The site on the ribonuclease P protein component poses a mixed chemical problem: positively charged arginines and lysines surround exposed aromatic and aliphatic side chains, and a binder has to accommodate both.

Target: MRRSLTKSERLGKLSDIKRTFASGKRFSAPGAKLVFKTNELEYSRFMVTLVRNYGNSIQRNRAKRIGKEVFRLNKHRIKPGFDIVMVFFPNEDNYLPRETQMLKLLKKAGLYSSGGTQD

Starting minibinder: QPPPRSREEHDASMDLFSGFVAAMRAAGIDEDEVPLPFDENYTVAEQRRAQREFLDRNPEYREPLAGYFEAQQ

The predicted pose of the binder on its target:
Amino acid sequence: MRRSLTKSERLGKLSDIKRTFASGKRFSAPGAKLVFKTNELEYSRFMVTLVRNYGNSIQRNRAKRIGKEVFRLNKHRIKPGFDIVMVFFPNEDNYLPRETQMLKLLKKAGLYSSGGTQD
Amino acid sequence: QPPPRSREEHDASMDLFSGFVAAMRAAGIDEDEVPLPFDENYTVAEQRRAQREFLDRNPEYREPLAGYFEAQQ
């Protein structure tokens, strides 16, 4: 509850999404791809999207909820100033496996701090 | 049920779009001034069609971007 994503922290404007996919940096892992780009804001914005034919509506809604929740609960450790897209491919849709996967990608990208070691 | 999109297919569609935008920049076209032809769920075929339709609607960009399409051959 205390770690809600605000409306402004959602990446939702179509032009911003398109620019992120056009020129963003990419990192991949089994089941997920991270695409991200600097923005001109003092905070980061997040989007979770699923590939076409990911699954049925129940599976898709669960996967989106889990991905958003991982961002929501970890946003205080994510570097500000980026537009961040997480693309899910079918995989285990439980919180801990998805969190592990997403945090590994964010660490690879240099966007995640594991505590007081942040410069 | 059709299979989920593979990462390779997703990458290929993104690469096609990224290449188009890079060509626009190289030709001096401000990508912020035009509605870019993209959807994150486009197949490669849909992305190619979107680029062709973009040029049909904006024929002034055909010549500046011709080199991009020749290089894709």
């Amino acid at each position: 509850m205390r770690r809600s994503l605000t409306k402004s922290e959602r990446l939702g404007k179509l032009s911003d999404i398109k620019r992120t996919f056009a020129s963003g940096k990419r990192f991949s892992a089994p089941g997920a791809k991270l695409v991200f780009k600097t923005n001109e804001l003092e905070y980061s914005r997040f989007m979770v999207t699923l590939v076409r034919n990911y699954g049925n509506s129940i599976q898709r809604n669960r996967a989106k909820r889990i991905g958003k929740e991982v961002f929501r609960l970890n946003k205080h450790r994510i570097k500000p100033g980026f537009d961040i897209v997480m693309v899910f491919f079918p995989n285990e849709d439980n919180y801990l496996p998805r969190e592990t996967q997403m945090l590994k990608l964010l660490k690879k990208a240099g966007l995640y701090s594991s505590g007081g070691t942040q410069d | 049920q059709p299979p989920p999109r593979s990462r390779e297919e997703h990458d290929a569609s993104m690469d096609l779009f990224s290449g188009f935008v890079a060509a626009m920049r190289a030709a001096g076209i401000d990508e912020d001034e035009v509605p870019l032809p993209f959807d994150e769920n486009y197949t490669v075929a849909e992305q190619r069609r979107a680029q062709r339709e973009f040029l049909d609607r904006n024929p002034e960009y055909r010549e500046p971007l011709a080199g991009y399409f020749e290089a894709q051959q």

All structures and binding effects here were computed rather than measured, and could be mistaken.

## Mutant 1

The sequence containing p.Arg5Leu/p.Phe38Ala was predicted to bind far more loosely than the starting design. Both positions lay in binder loops, Arg5 against target Val51 and Arg52, and Phe38 against target Lys18 and Phe21. No reliable pose emerged, so the cause was unclear.

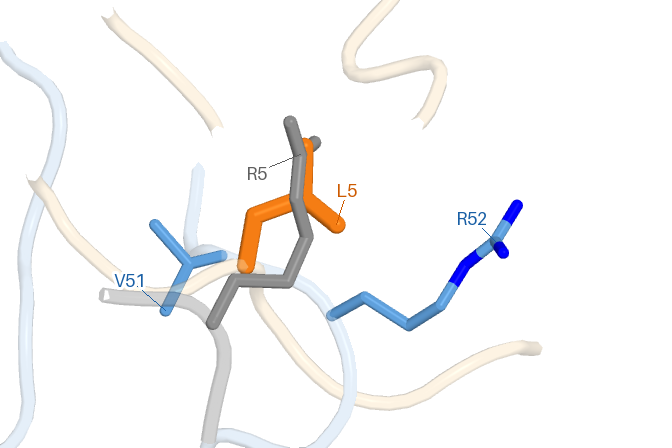
p.Arg5Leu, overlaid on the earlier pose near target Val51 and Arg52, with the old side chain gray, the new one orange and target residues blue. Dashes in these pictures mark polar contacts in a single prediction; the text follows the consensus of the predictions, so the two can differ.

## Mutant 2

With p.His10Phe/p.Phe17Met in place, modelled binding was much weaker than for the starting design. In the binder's first helix, His10 had hydrogen-bonded to target Lys33 and touched Val87 and Phe89, while Phe17 had covered target Lys18, Phe21 and Ala22. This mutant could not be placed convincingly either.

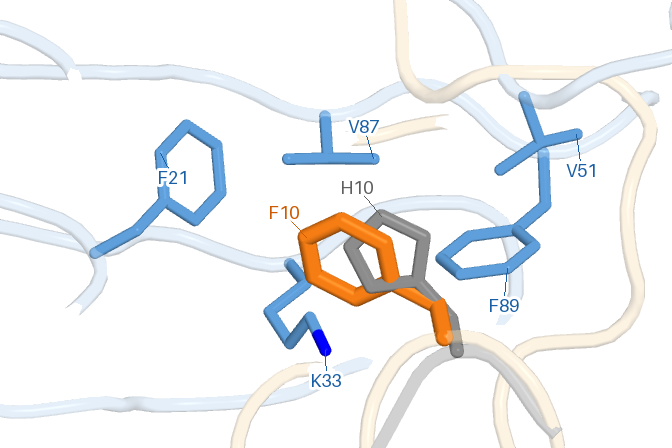
p.His10Phe, overlaid on the earlier pose near target Lys33, Val87 and Phe89.

## Mutant 3

For p.Arg5Leu/p.Arg7Glu, predicted affinity rose, making this the current lead. Leu5 kept the backbone hydrogen bond to target Arg52. Glu7, in the first helix, gave up target Ser28, stayed against Phe89 and hydrogen-bonded to the Gly31 backbone. Removing two positive charges plausibly suited this basic surface. Leu5's acceptance also cast suspicion on Ala38 in mutant 1.

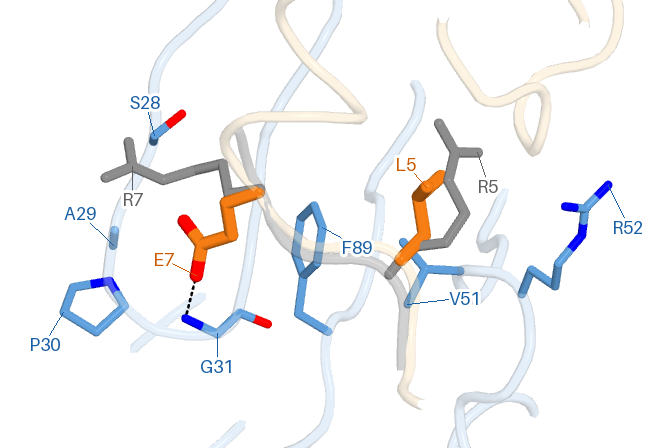
p.Arg7Glu and p.Arg5Leu, with target Gly31, Arg52 and Phe89.

## Mutant 4

For computed binding, p.His10Phe/p.Ser18Gln/p.Met24Leu was beneficial, and all three changes joined the lead. Phe10 lost histidine's hydrogen bond but added target Phe21 to its nonpolar contacts. Further along the helix, Gln18 hydrogen-bonded to the backbone of target Phe21 and Gly24, while position 24 of the binder still made no lasting contact. No change could take sole credit, but Met17 now looked the likelier problem in mutant 2.

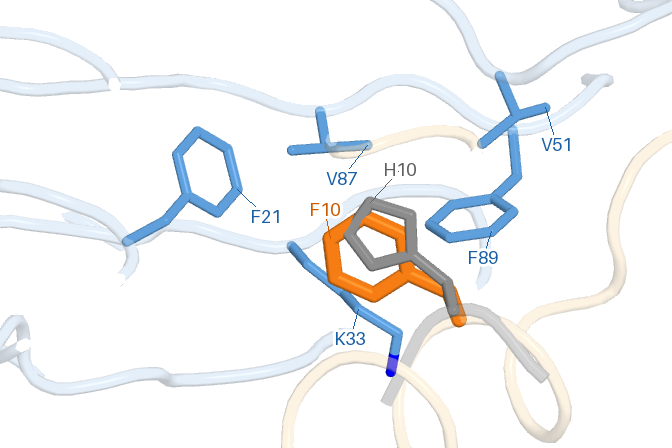
p.His10Phe, with target Phe21, Lys33, Val87 and Phe89.

## Mutant 5

Swapping in p.Gln18Ser/p.Glu40Pro left a binder predicted to perform much like the current lead, which was retained. Ser18 still found backbone hydrogen bonds, at target Phe21 and Ala22. Loop residue Pro40 stayed against target Phe21 but lost glutamate's hydrogen bond to Thr49, which thus seemed dispensable here.

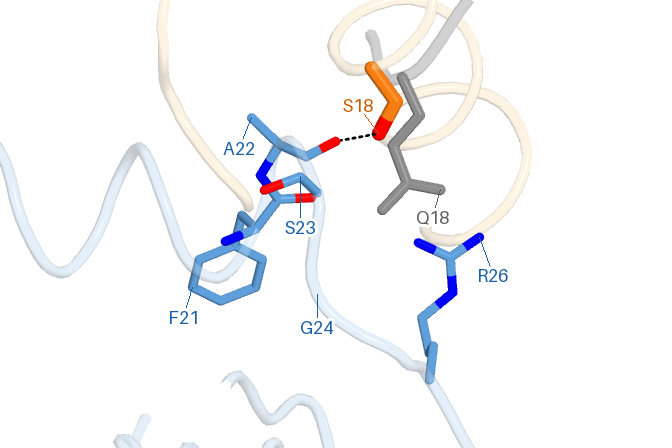
p.Gln18Ser, with target Phe21, Ala22 and Gly24.

## Mutant 6

The p.Pro2Val/p.Phe10Tyr variant engaged the target about as strongly as the current lead in the model, and was not kept. Near the binder's N-terminus, Val2 touched target Asn53 as proline had. Tyr10 lost target Phe21 but held Lys33, Val87 and Phe89, suggesting that either ring fitted.

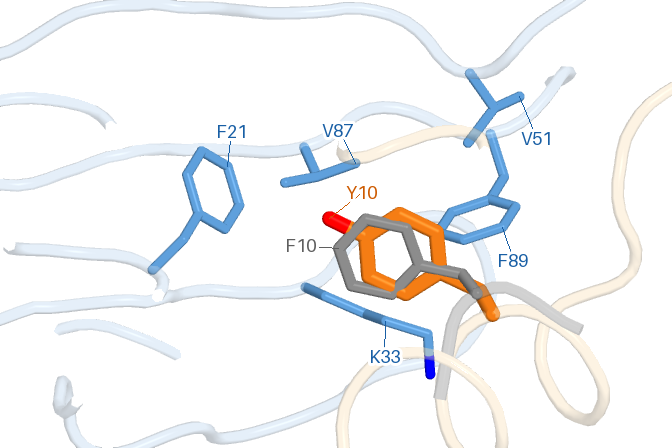
p.Phe10Tyr, with target Phe21, Lys33, Val87 and Phe89.

## Mutant 7

The sequence carrying p.Phe10Lys/p.Phe38Tyr was predicted to bind far more loosely than the current lead. No trustworthy pose was found. Lysine would put a positive charge on a nonpolar patch beside target Lys33, a plausible liability, though the hydroxyl added to binder Phe38, near target Phe21, could also have mattered.

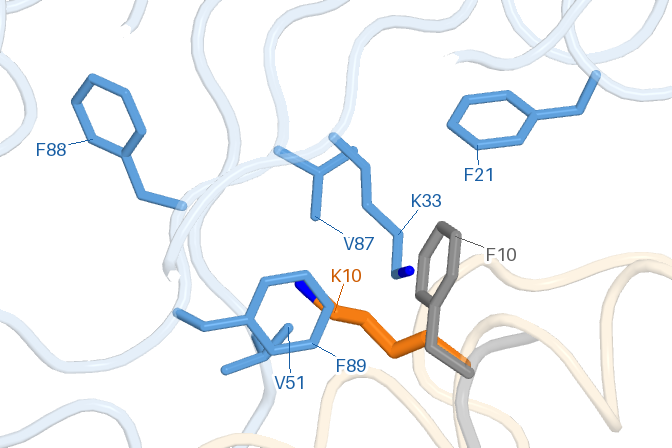
p.Phe10Lys, overlaid on the earlier pose near target Lys33, Val87 and Phe89.

## Mutant 8

With p.Asp11Ser/p.Met14Gln/p.Phe17Leu in the first helix, predicted binding was about the same, and the lead stood. Ser11 traded salt bridges with target Arg26 and Lys33 for hydrogen bonds. Gln14 kept methionine's packing and added a hydrogen bond to the target Phe21 backbone, while Leu17 still covered target Phe21 and Ala22. These substitute contacts apparently sufficed.

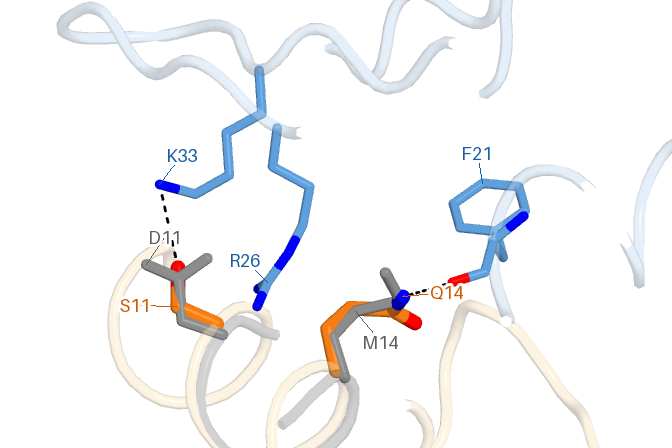
p.Asp11Ser and p.Met14Gln, with target Phe21, Arg26 and Lys33.

## Mutant 9

For p.Phe17Asp/p.Tyr42Leu, computed affinity fell below that of the current lead. Short, charged Asp17 hardly reached target Phe21 and Ala22, and binder Val21 also lost Ala22. Loop position 42 only grazed target Arg52 before and after, so lost nonpolar packing was the likelier cause.

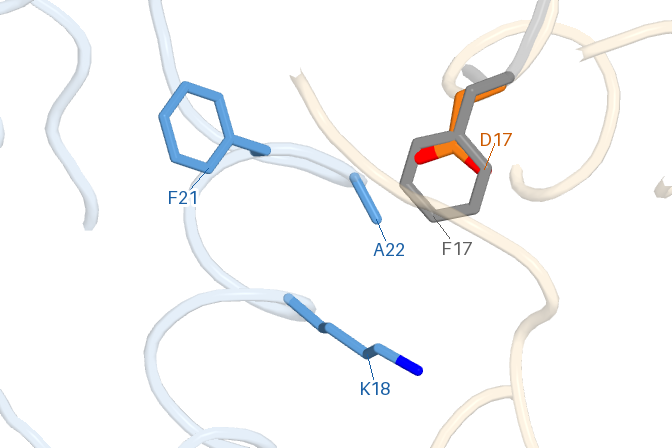
p.Phe17Asp, with target Lys18, Phe21 and Ala22.

## Mutant 10

For predicted binding, p.Asp15Met/p.Glu46Gln was severely detrimental relative to the current lead. Met15, in the first helix, gave up a salt bridge to target Arg26. Gln46, in the second, reduced a salt bridge with target Arg52 to a hydrogen bond. Neutralizing two acids that faced arginines probably explained the drop, though their shares were unknown.

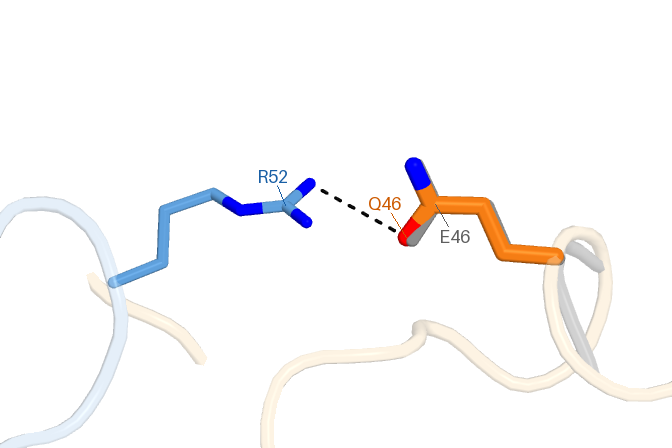
p.Glu46Gln, with target Arg52.

## Mutant 11

Introducing p.Leu5Lys/p.Gln18Ser gave a much weaker binder than the current lead, by prediction. Lys5 kept the backbone bond to target Arg52, and Ser18 bonded only to the target Ala22 backbone. Binder Asn41 lost contacts with target Leu50 and Val51. Since mutant 5 had tolerated Ser18, the positive charge restored near Arg52 was the stronger suspect.

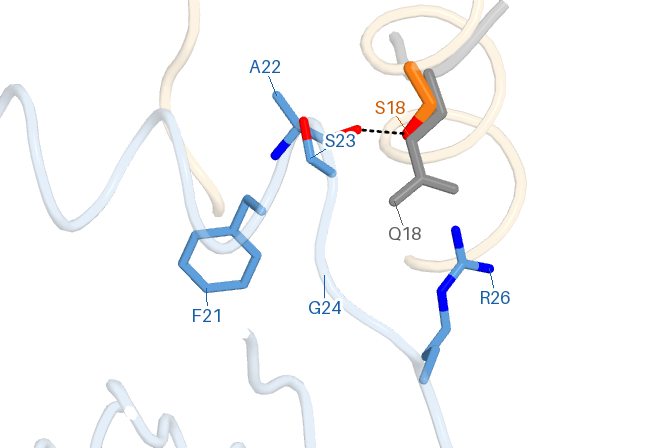
p.Gln18Ser, with target Phe21, Ala22 and Gly24.

## Mutant 12

The p.Met14Asp/p.Glu40His variant engaged the target more strongly in the model and became the current lead. Asp14 exchanged methionine's packing for a salt bridge with target Arg26, which binder Asp11 and Asp15 relinquished. His40 kept the target Phe21 contact and Thr49 hydrogen bond, and added packing against Thr49. Either a better-placed acid or the snugger ring could have helped.

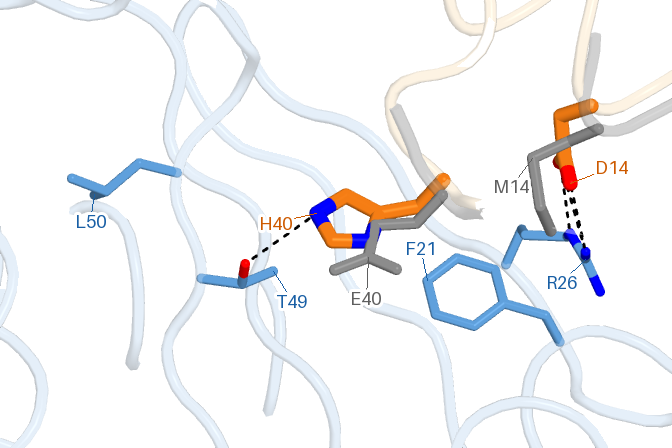
p.Glu40His and p.Met14Asp, with target Phe21, Arg26 and Thr49.

## Mutant 13

The sequence containing p.Glu7Ile/p.Phe10Met was expected to bind far more loosely than the current lead. Ile7 still touched target Phe89 but could form neither glutamate's hydrogen bond to Gly31 nor its salt bridge to Lys33. Met10 also lost target Lys33. A new bridge from binder Asp14 to that lysine apparently did not compensate.

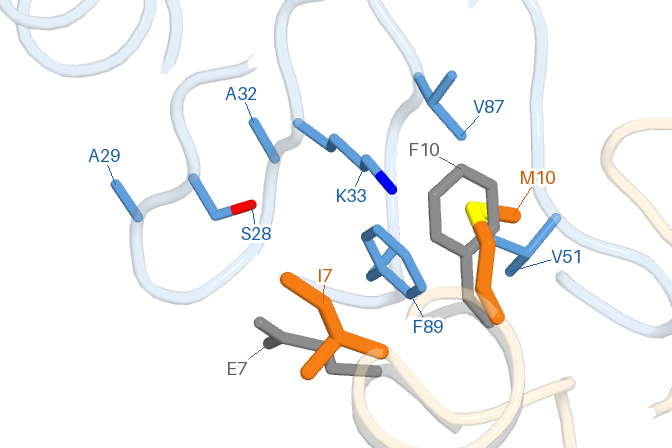
p.Phe10Met and p.Glu7Ile, with target Lys33, Val87 and Phe89.

## Mutant 14

With p.Gln18Asp/p.His40Leu in place, modelled binding was much weaker than for the current lead. Asp18 turned packing against target Arg26 into a salt bridge, while Leu40 kept its packing but lost the hydrogen bond to target Thr49. Mutant 5 had lost that bond harmlessly, so the contacts did not readily explain so large a drop.

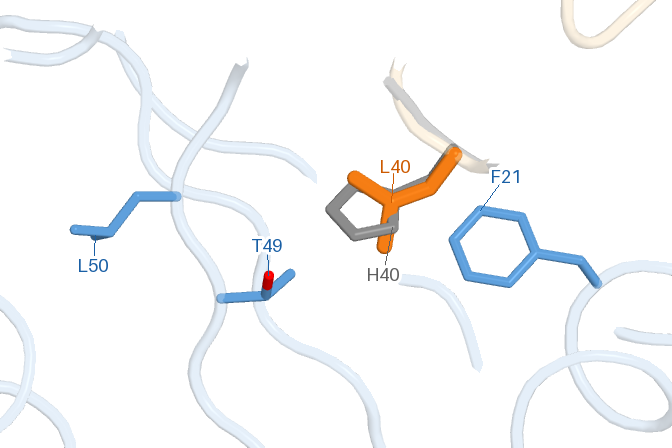
p.His40Leu, with target Phe21, Thr49 and Leu50.

## Mutant 15

For p.Ser6Tyr/p.Arg25Glu, predicted affinity fell far below that of the current lead. Loop position 6 only brushed target Phe89 with either side chain. In the first helix, Glu25 lost arginine's hydrogen bond to the target Ala22 backbone, and binder Pro4 and Glu7 each shed a contact. These modest losses left the size of the effect unexplained.

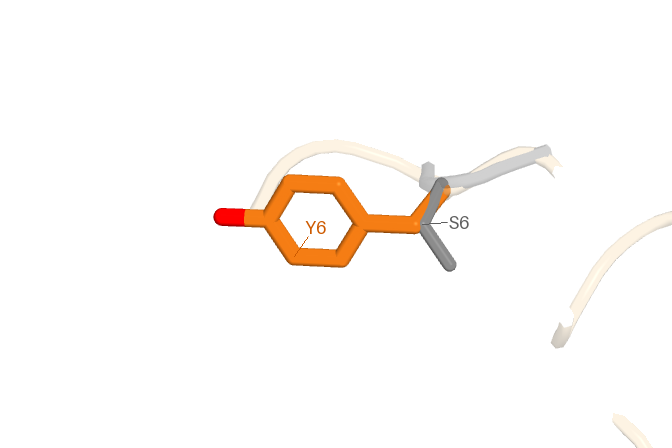
p.Ser6Tyr, with no target residue near enough to draw.

## Mutant 16

For computed binding, p.Asp14Trp/p.Gln18Glu was detrimental relative to the current lead. Trp14 gave up the salt bridge to target Arg26 and lay against Phe21, Arg26 and Val35. Binder Glu18, Asp11 and Asp15 all bridged to that arginine instead. Crowding acids around one charge may have been unhelpful, as may tryptophan's bulk.

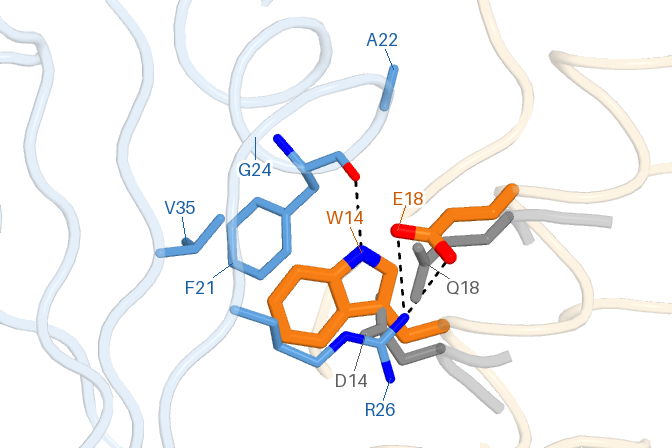
p.Asp14Trp and p.Gln18Glu, with target Phe21, Arg26 and Val35.

## What the predictions favored

The best design was mutant 12, carrying p.Arg5Leu/p.Arg7Glu/p.His10Phe/p.Met14Asp/p.Ser18Gln/p.Met24Leu/p.Glu40His. It had a confidently modelled interface and was predicted to bind far better than the start.

Final sequence: QPPPLSEEEFDASDDLFQGFVAALRAAGIDEDEVPLPFDHNYTVAEQRRAQREFLDRNPEYREPLAGYFEAQQ

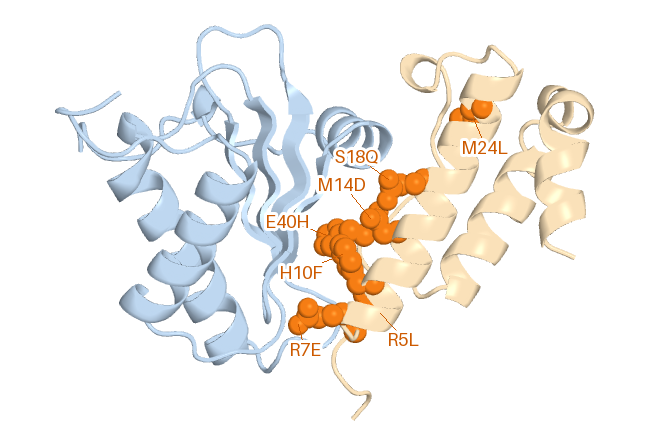
The final complex, with the target pale blue, the binder pale orange and changed side chains as orange spheres.

The predictions favored binder acids paired with particular target charges: Glu7 and Asp11 with Lys33, Asp14 with Arg26, and Glu46 with Arg52, although Ser11 and Gln14 were tolerated together. They also favored an aromatic ring at binder position 10, over target Val87 and Phe89, and phenylalanine or leucine at 17, with Phe38 and His40 completing the cover of target Phe21. Neutral side chains suited binder position 5, whose backbone paired with target Arg52, and position 18.

Because changes came in groups, the cautions were inferences: avoid lysine at binder position 5 or 10, charge at 17, shrinking Phe38, and neutralizing the acids at 15 and 46 together. Extra negative charge was no general remedy, since every mutant adding an acid at 17, 18 or 25 was predicted to bind more weakly.